Our target was the archaeal large ribosomal subunit protein uL23, or the part of it shown here: MKNPHDVIVHPLITEKTVATMERDNILTFIVTMESNKQDIYNAVEELYEVEVEKVSTTVLSSGKKKAYVKLKEEYPADEVATKIGVF

We started from this antibody Fv, with each chain numbered sequentially: VH: QVQLVQSGAEVKKPGASVKVSCKASGYTFDYYATHWVRQAPGQGLEWMGRIINYEDEKKYAPRLQDRVTMTRDTSTSTVYMELSSLRSEDTAVYYCARIEAEIPRSYWGQGTTVTVSS VL: DVVMTQSPLSLPVTLGQPASISCKSSQSLQETSSLSVLHWFQQRPGQSPRRLIYKESNLDSGVPDRFSGSGSGTDFTLKISRVEAEDVGVYYCMQKSFESSTFGQGTRLEIK

A model of the two together, with the target as the first chain:
Amino acid sequence: MKNPHDVIVHPLITEKTVATMERDNILTFIVTMESNKQDIYNAVEELYEVEVEKVSTTVLSSGKKKAYVKLKEEYPADEVATKIGVF
Amino acid sequence: QVQLVQSGAEVKKPGASVKVSCKASGYTFDYYATHWVRQAPGQGLEWMGRIINYEDEKKYAPRLQDRVTMTRDTSTSTVYMELSSLRSEDTAVYYCARIEAEIPRSYWGQGTTVTVSS
Amino acid sequence: DVVMTQSPLSLPVTLGQPASISCKSSQSLQETSSLSVLHWFQQRPGQSPRRLIYKESNLDSGVPDRFSGSGSGTDFTLKISRVEAEDVGVYYCMQKSFESSTFGQGTRLEIK
């Protein structure tokens, strides 16, 4: 059982990710390289008490992994992002 | 304990620049944003801008955007605010702050007095 | 750009009586940005500001429960149920969003 704090490094809130949040109901995170999609799915649902629809990942040139986490429609991503509160 | 410690008071002439530092401790620097707020003598608070530390993502107040630059050094957990082309109306106390939307505490630096006089 | 307008700008109050401060935004916070919130701050004489209320109605840590916040859209209110001597200072509302933040002009609270 992976600790959610060993999966999610930090949320990623930028001009680009705010646009995808509003357009597609997607939250964006930096996650550990060791994390797979199921780890990220579980960690996000546990930390933020939401239901996830889909997880996509990409590896950045920095060696960090970026995760795109689409929430189910019942969970507006902008409301969840306000709870995260890192801006 | 969370602390924001600012550089000391400055006296500048009109047309010069000032660079104020804000060193953070007691929290994971990369997780958060740092705001800059100033207050001229006898006046209210004015938001100058903020930098989101982990991506160097910046937003500035429209009134100041041509003259303000914010940077950070993640290795020293320090944020900098530089204001150029100083005028007498830039005389103020400058604060750095950590202000989150839903975290039930805010943190403020001690303030840095910048005096612009000829 | 969102303008925050406070009223009154000066508020003399008798000790033990309630106080109420209004803050109006030039645009609905729900419509300006998906990440827009309204905070209330207090600045005591000679001190750095401190936040009292976050996200319209939530009490910050260590703030007495005689303070409360309410409102949505364009109209927000800070209330003090019973003013105490330590409440002297200037009160600011602040709209905070991803794009920008704006303070109101401030309301000076004094004991008469």
């Amino acid at each position: 059982m992976k600790n959610p704090h060993d999966v999610i490094v930090h949320p990623l809130i930028t001009e680009k990710t705010v646009a995808t949040m509003e357009r597609d109901n997607i939250l964006t995170f930096i996650v550990t390289m060791e994390s797979n999609k199921q780890d990220i799915y579980n960690a996000v649902e546990e930390l933020y008490e939401v239901e996830v629809e889909k997880v996509s990942t990409t590896v950045l040139s920095s060696g960090k992994k970026k995760a795109y986490v689409k929430l189910k429609e019942e969970y507006p991503a902008d409301e969840v992002a306000t709870k995260i509160g890192v801006f | 304990q969370v602390q924001l410690v600012q550089s000391g008071a400055e006296v500048k002439k009109p047309g010069a620049s000032v660079k104020v530092s804000c060193k953070a401790s007691g929290y994971t620097f990369d997780y958060y944003a740092t705001h800059w707020v100033r207050q001229a003598p006898g006046q209210g608070l004015e938001w100058m801008g903020r930098i989101i530390n982990y991506e160097d993502e910046k937003k500035y107040a429209p009134r100041l955007q041509d003259r303000v630059t914010m940077t950070r050094d993640t290795s020293t957990s320090t944020v900098y605010m530089e204001l150029s082309s100083l005028r007498s109306e830039d005389t103020a106390v400058y604060y750095c702050a950590r202000i989150e939307a839903e975290i039930p505490r805010s943190y403020w630096g001690q303030g840095t007095t910048v005096t612009v006089s000829s | 750009d969102v303008v925050m307008t406070q009223s009154p700008l000066s508020l003399p109050v008798t000790l033990g009586q309630p106080a109420s401060i209004s803050c109006k935004s030039s645009q609905s916070l729900q419509e300006t940005s998906s990440l827009s919130v309204l905070h209330w701050f207090q600045q005591r004489p000679g001190q750095s500001p401190r936040r009292l209320i976050y996200k319209e109605s939530n009490l910050d840590s260590g703030v007495p429960d005689r303070f409360s916040g309410s409102g949505s859209g364009t109209d927000f209110t800070l209330k003090i149920s019973r003013v105490e001597a330590e409440d002297v200072g200037v009160y600011y509302c602040m709209q905070k969003s991803f794009e920008s933040s704006t303070f109101g002009q401030g309301t000076r609270l004094e004991i008469k």

Every structure and every change in binding came from computation, and none was measured.

The first variant changed heavy-chain glutamate 100 to histidine, in CDR-H3, and light-chain phenylalanine 98 to asparagine, in CDR-L3. The parent sequence, meaning the best design so far, had no reliable pose from which to read contacts. So here's the deal with this variant: it was predicted to bind worse. Its own placement was also uncertain, leaving no structural explanation, and the parent stayed.

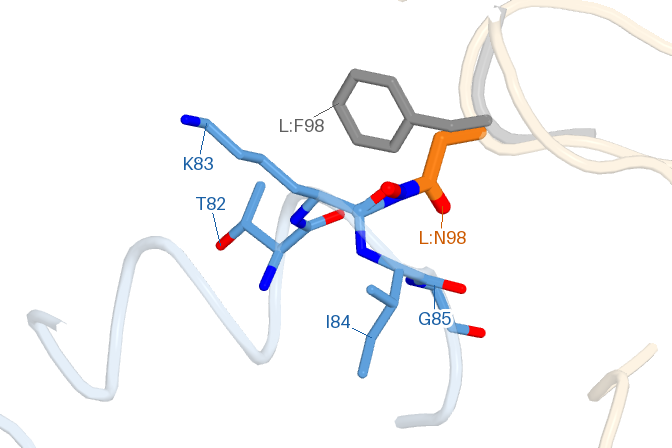
Light-chain phenylalanine 98 to asparagine near target Thr82 through Gly85, with the old side chain gray, the new one orange and the target blue. In every panel, a dashed line is a polar contact in that particular model; the discussion ignores those that don't recur across predictions.

Next came heavy-chain tyrosine 54 to tryptophan, in CDR-H2, with light-chain leucine 35 to aspartate, in CDR-L1. Neither old residue had known partners. When these substitutions were applied, predicted binding weakened. One enlarged an aromatic ring and the other put a charge in place of a hydrocarbon, but without a dependable pose we could not say which mattered.

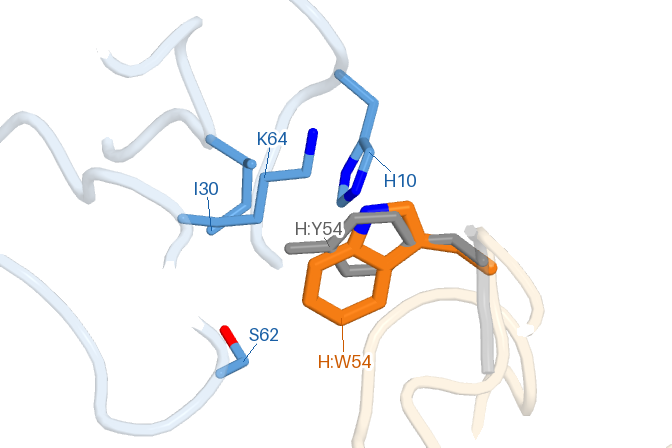
Heavy-chain tyrosine 54 to tryptophan, with target His10, Ile30, Ser62 and Lys64.

At the same positions, the third variant took heavy-chain tyrosine 54 to isoleucine and light-chain leucine 35 to histidine. Per the model, binding moved downward from the parent sequence. The complex again remained too uncertain to interpret, and the original tyrosine and leucine were kept.

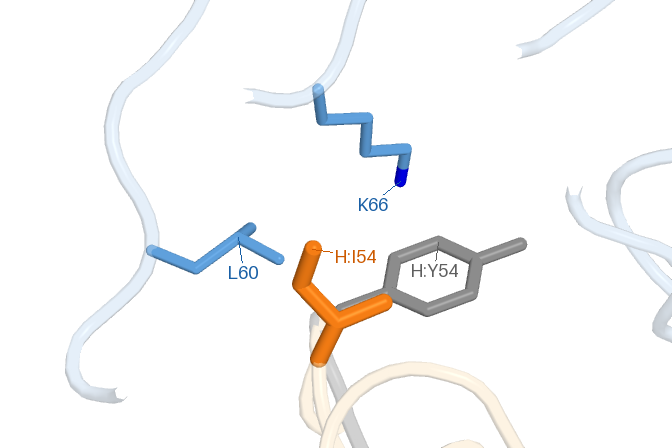
Heavy-chain tyrosine 54 to isoleucine, with target Leu60 and Lys66.

The fourth variant shortened two CDR-H3 neighbors whose contacts were still unknown: heavy-chain glutamate 102 to aspartate and isoleucine 103 to alanine. The predicted affinity far exceeded that of the parent sequence, and both substitutions were carried forward. Now there was a credible pose, with heavy-chain Asp102 against target Lys83 and heavy-chain Ala103 making no consistent contact. Smaller side chains may have let the loop settle onto the target while keeping a negative charge near that lysine, though neither substitution was tested alone.

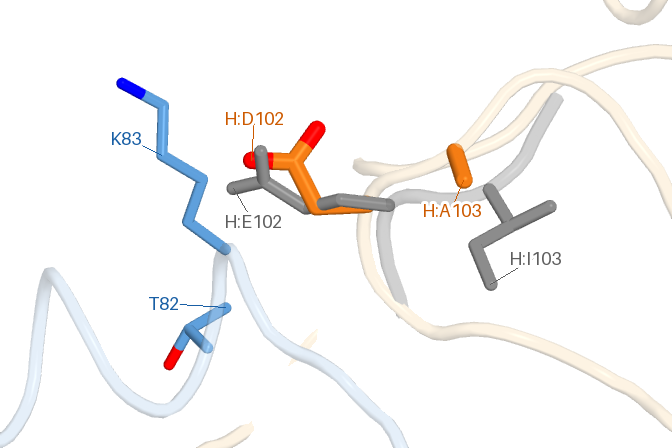
Heavy-chain glutamate 102 to aspartate and isoleucine 103 to alanine, with target Thr82 and Lys83.

From this new parent came heavy-chain tyrosine 32 to serine, in CDR-H1, and glutamate 57 to arginine, in CDR-H2. The tyrosine had rested on target Val86, while the glutamate had touched target Thr14 and sat near the like charge of Glu15. In this binder, the pair sharply reduced predicted binding, and no reliable pose survived. Reversing a charge beside a target acid looked attractive on paper. Perhaps losing the aromatic ring outweighed any benefit, or perhaps the long arginine did not fit.

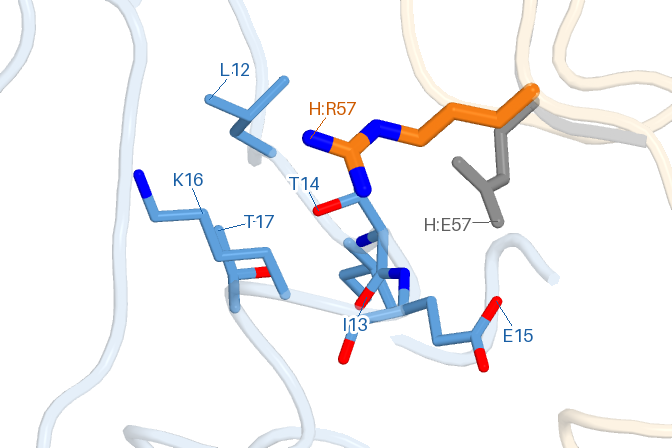
Heavy-chain glutamate 57 to arginine, with target Leu12 through Thr17.

The sixth variant combined heavy-chain aspartate 30 to glutamate, in CDR-H1, with heavy-chain alanine 101 to valine, in CDR-H3. The aspartate had no regular partner. The alanine had lain against target Gly85 and Phe87, with a hydrogen bond from its backbone to that of Gly85. Here's the deal with this one: modelled binding was worse. The valine added contact with target Thr82, but the hydrogen bond disappeared. Light-chain Leu35 also left target Ala81, and light-chain Lys96 stopped leaning on target Phe87. The branched side chain may have pushed a close-fitting surface apart.

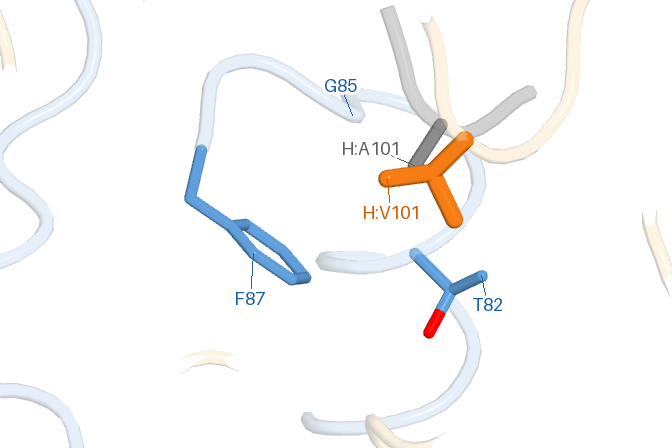
Heavy-chain alanine 101 to valine, with target Thr82, Gly85 and Phe87.

Heavy-chain alanine 101 to valine then appeared with light-chain aspartate 60 to alanine, at a CDR-L2 position with no lasting target contact. With these applied, the grip on the target was expected to weaken. This time the valine kept the backbone bond to target Gly85, so breaking that bond could not explain both results. Light-chain Leu35 lost target Met21 and Ala81, and light-chain Lys96 again lost its packing against target Phe87. Disturbed light-chain packing seemed the likelier common cause.

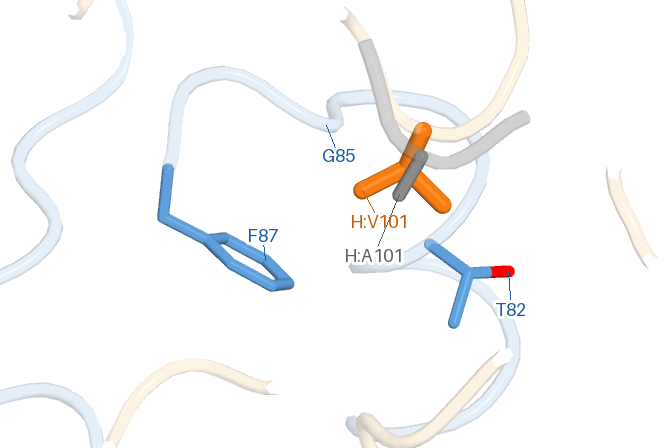
Target Thr82, Gly85 and Phe87 around heavy-chain alanine 101 to valine.

The eighth variant paired heavy-chain alanine 101 to valine with light-chain lysine 96 to glutamine, in CDR-L3. That lysine had touched target Phe87 and hydrogen-bonded to its backbone. Per the model, binding moved steeply downward, and the pose became unreliable. Glutamine is shorter than lysine and uncharged, so it may have failed to hold the end of the target chain, adding to any strain from the valine.

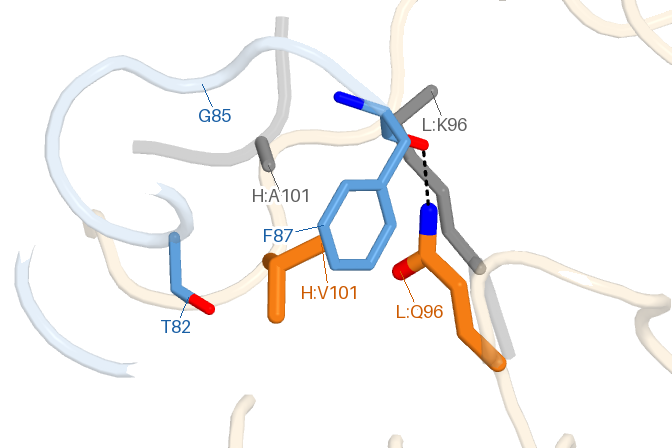
Heavy-chain alanine 101 to valine and light-chain lysine 96 to glutamine, with target Thr82, Gly85 and Phe87.

Within CDR-H3, the ninth variant changed heavy-chain isoleucine 99 to valine and aspartate 102 to glycine. The isoleucine had only grazed target Gly85, and the aspartate had met target Lys83. The computed affinity trailed the parent's by a wide margin, with no trustworthy placement. Glycine removes the side chain and frees the backbone, which could have unsettled the loop, although the valine may have contributed too.

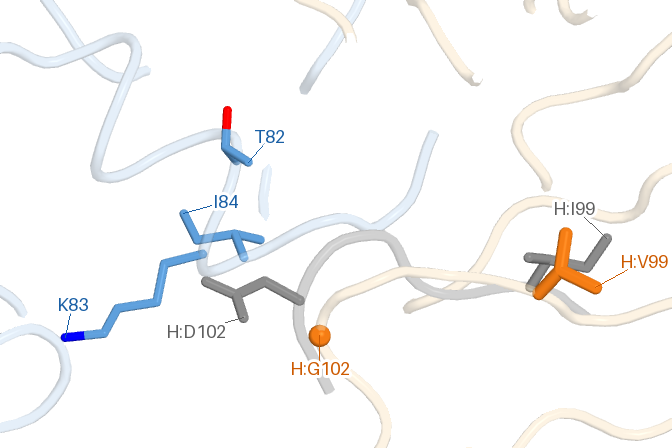
Heavy-chain aspartate 102 to glycine and isoleucine 99 to valine, with target Thr82, Lys83 and Ile84.

Then came heavy-chain tyrosine 31 to lysine, in CDR-H1, with light-chain leucine 35 to histidine. The tyrosine had covered target His10, Pro11 and Val86, and the leucine had nestled among target Met21, Asp78, Ala81 and Phe87. In this binder, the substitutions greatly reduced predicted binding and left no clear pose. Both brought more polar side chains to largely nonpolar patches, a plausible cost at either site.

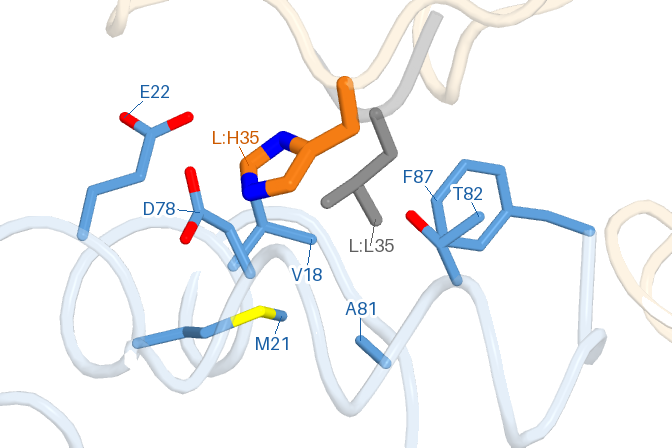
Light-chain leucine 35 to histidine, with target residues including Met21, Asp78, Ala81 and Phe87.

The eleventh variant made two CDR-H1 substitutions, heavy-chain aspartate 30 to glutamate and alanine 33 to isoleucine. The aspartate had no stable contact, while the alanine had touched target Phe87. So here's the deal: it was predicted to bind better, and it became the parent sequence. Heavy-chain Glu30 found no partner, and heavy-chain Ile33 only brushed target Ile13, Val86 and Phe87, but the pose shifted. Heavy-chain Tyr31 traded target Pro11 and Val86 for Val9 and Ile30, and heavy-chain Tyr32 left target Val86 and gained a hydrogen bond to His10. The benefit probably came from reseating these tyrosines, though we could not assign it to one substitution.

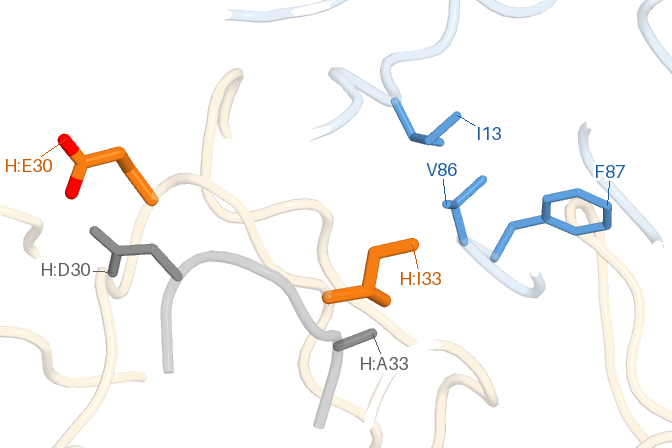
Heavy-chain alanine 33 to isoleucine and aspartate 30 to glutamate, with target Ile13, Val86 and Phe87.

On that background came light-chain leucine 59 to arginine, in CDR-L2, and glutamate 99 to histidine, in CDR-L3. Neither old residue had consistently touched the target. When the pair was applied, modelled binding weakened. The new residues made no steady contacts either, so the effect was presumably indirect. Heavy-chain Ile33 settled onto target Phe87 and heavy-chain Arg50 formed a salt bridge with target Glu15. However, heavy-chain Tyr31 lost target Ile30 and heavy-chain Tyr32 lost target His10, which may have mattered more.

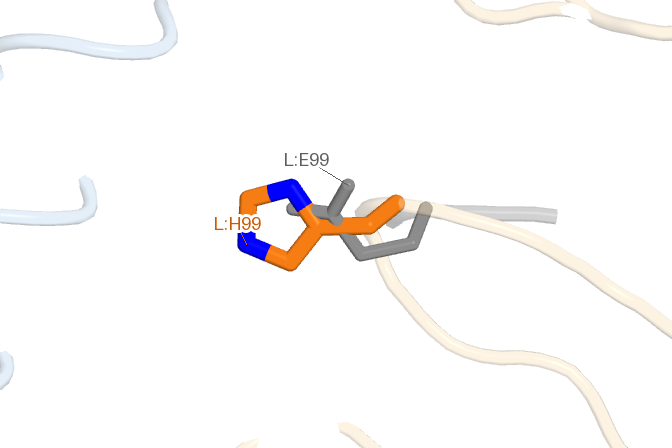
Light-chain glutamate 99 to histidine, with no target residue near enough to draw.

The thirteenth variant took heavy-chain alanine 101 to serine and light-chain threonine 32 to isoleucine, in CDR-L1. In this parent, the alanine touched target Gly85 and bonded to its backbone, while the threonine had no regular partner. Per the model, binding moved downward. The serine touched target Phe87 instead of Gly85, and the new isoleucine engaged nothing. Heavy-chain Glu100 lost target Phe87, and two more hydrogen bonds went: heavy-chain Asp102 to target His10, and light-chain Lys55 to the backbone of target Lys83. Gains elsewhere, including the same salt bridge to target Glu15, apparently did not compensate.

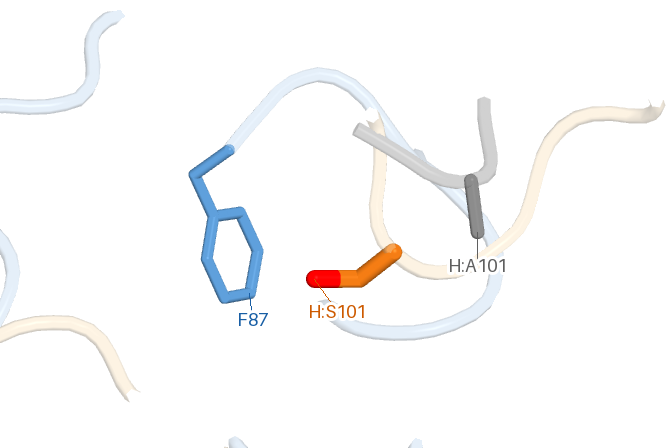
Heavy-chain alanine 101 to serine, with target Phe87.

Another variant joined heavy-chain alanine 101 to valine, at the contact with target Gly85, with light-chain leucine 59 to arginine, at a position without one. Its predicted affinity trailed that of the parent sequence. The arginine remained unengaged, but the valine made backbone hydrogen bonds with both target Gly85 and Phe87, and heavy-chain Ile33 also pressed on that phenylalanine. Yet heavy-chain Glu100, heavy-chain Asp102 and light-chain Lys55 lost the same contacts as with serine. A residue larger than alanine seemed to fit here at its neighbors' expense.

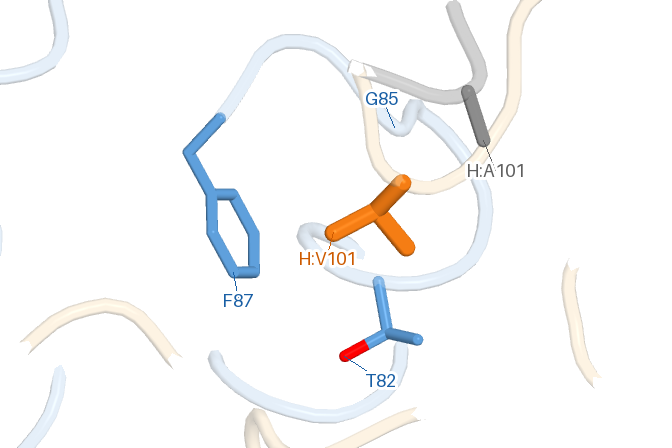
Heavy-chain alanine 101 to valine beside target Thr82, Gly85 and Phe87.

Heavy-chain alanine 101 to valine and light-chain lysine 96 to glutamine were then tried on the current parent, where the old residues bonded to the backbones of target Gly85 and Phe87, respectively. In this binder, too, they greatly reduced predicted binding and left the pose uncertain. Valine with other partners had cost less, which suggested that the lysine mattered, though it was never changed alone.

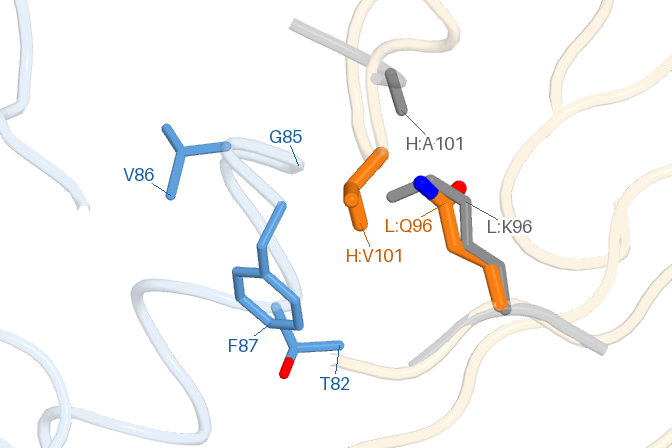
Heavy-chain alanine 101 to valine and light-chain lysine 96 to glutamine, with target Thr82, Gly85, Val86 and Phe87.

The best design overall was the eleventh variant, carrying heavy-chain Glu30, Ile33, Asp102 and Ala103. It was predicted to bind far better than the start, with moderate confidence in its interface. Its sequence was: VH: QVQLVQSGAEVKKPGASVKVSCKASGYTFEYYITHWVRQAPGQGLEWMGRIINYEDEKKYAPRLQDRVTMTRDTSTSTVYMELSSLRSEDTAVYYCARIEADAPRSYWGQGTTVTVSS VL: DVVMTQSPLSLPVTLGQPASISCKSSQSLQETSSLSVLHWFQQRPGQSPRRLIYKESNLDSGVPDRFSGSGSGTDFTLKISRVEAEDVGVYYCMQKSFESSTFGQGTRLEIK

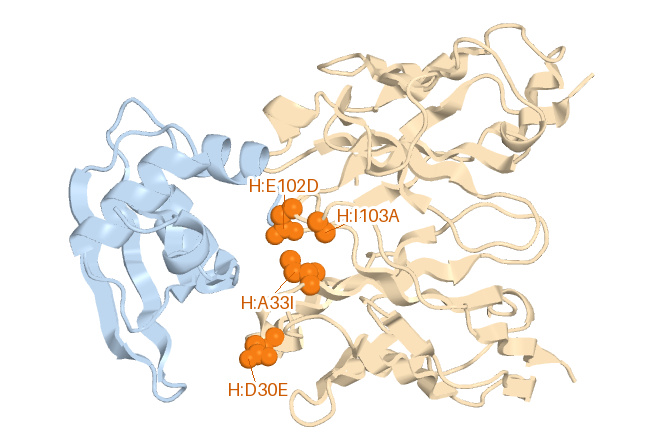
The final complex, with the target pale blue, the binder pale orange and side chains that differ from the start as orange spheres.

So what did this target want? Since substitutions always came in pairs, the preferences at single positions were inferences. Above all, the predictions favored compact CDR-H3 side chains along target Gly85 through Phe87: heavy-chain Ala101 and Asp102, followed by Ala103. The first two bonded backbone to backbone with target Gly85, the aspartate also reached target His10, and heavy-chain Glu100 lay against target Val86 and Phe87.

Around that loop, they favored aromatic heavy-chain Tyr31 and Tyr32 at target His10, with heavy-chain Glu30 and Ile33 flanking them, while heavy-chain Ile52, Tyr54, Glu55 and Glu57 covered target Leu12, Thr14 and Glu15. They favored nonpolar light-chain Leu35 and Phe98 around target Phe87, and long, positive hydrogen-bond donors, light-chain Lys55 and Lys96, at the backbones of target Lys83 and Phe87. The small, polar light-chain Ser34 added a bond to target Asp78.

The predictions went against variants that enlarged heavy-chain Ala101, put glycine at heavy-chain position 102, replaced the contacting tyrosines, made light-chain Leu35 or Phe98 polar, or gave up light-chain Lys96. They also favored keeping the existing network of contacts over gaining a salt bridge or hydrogen bond at its expense.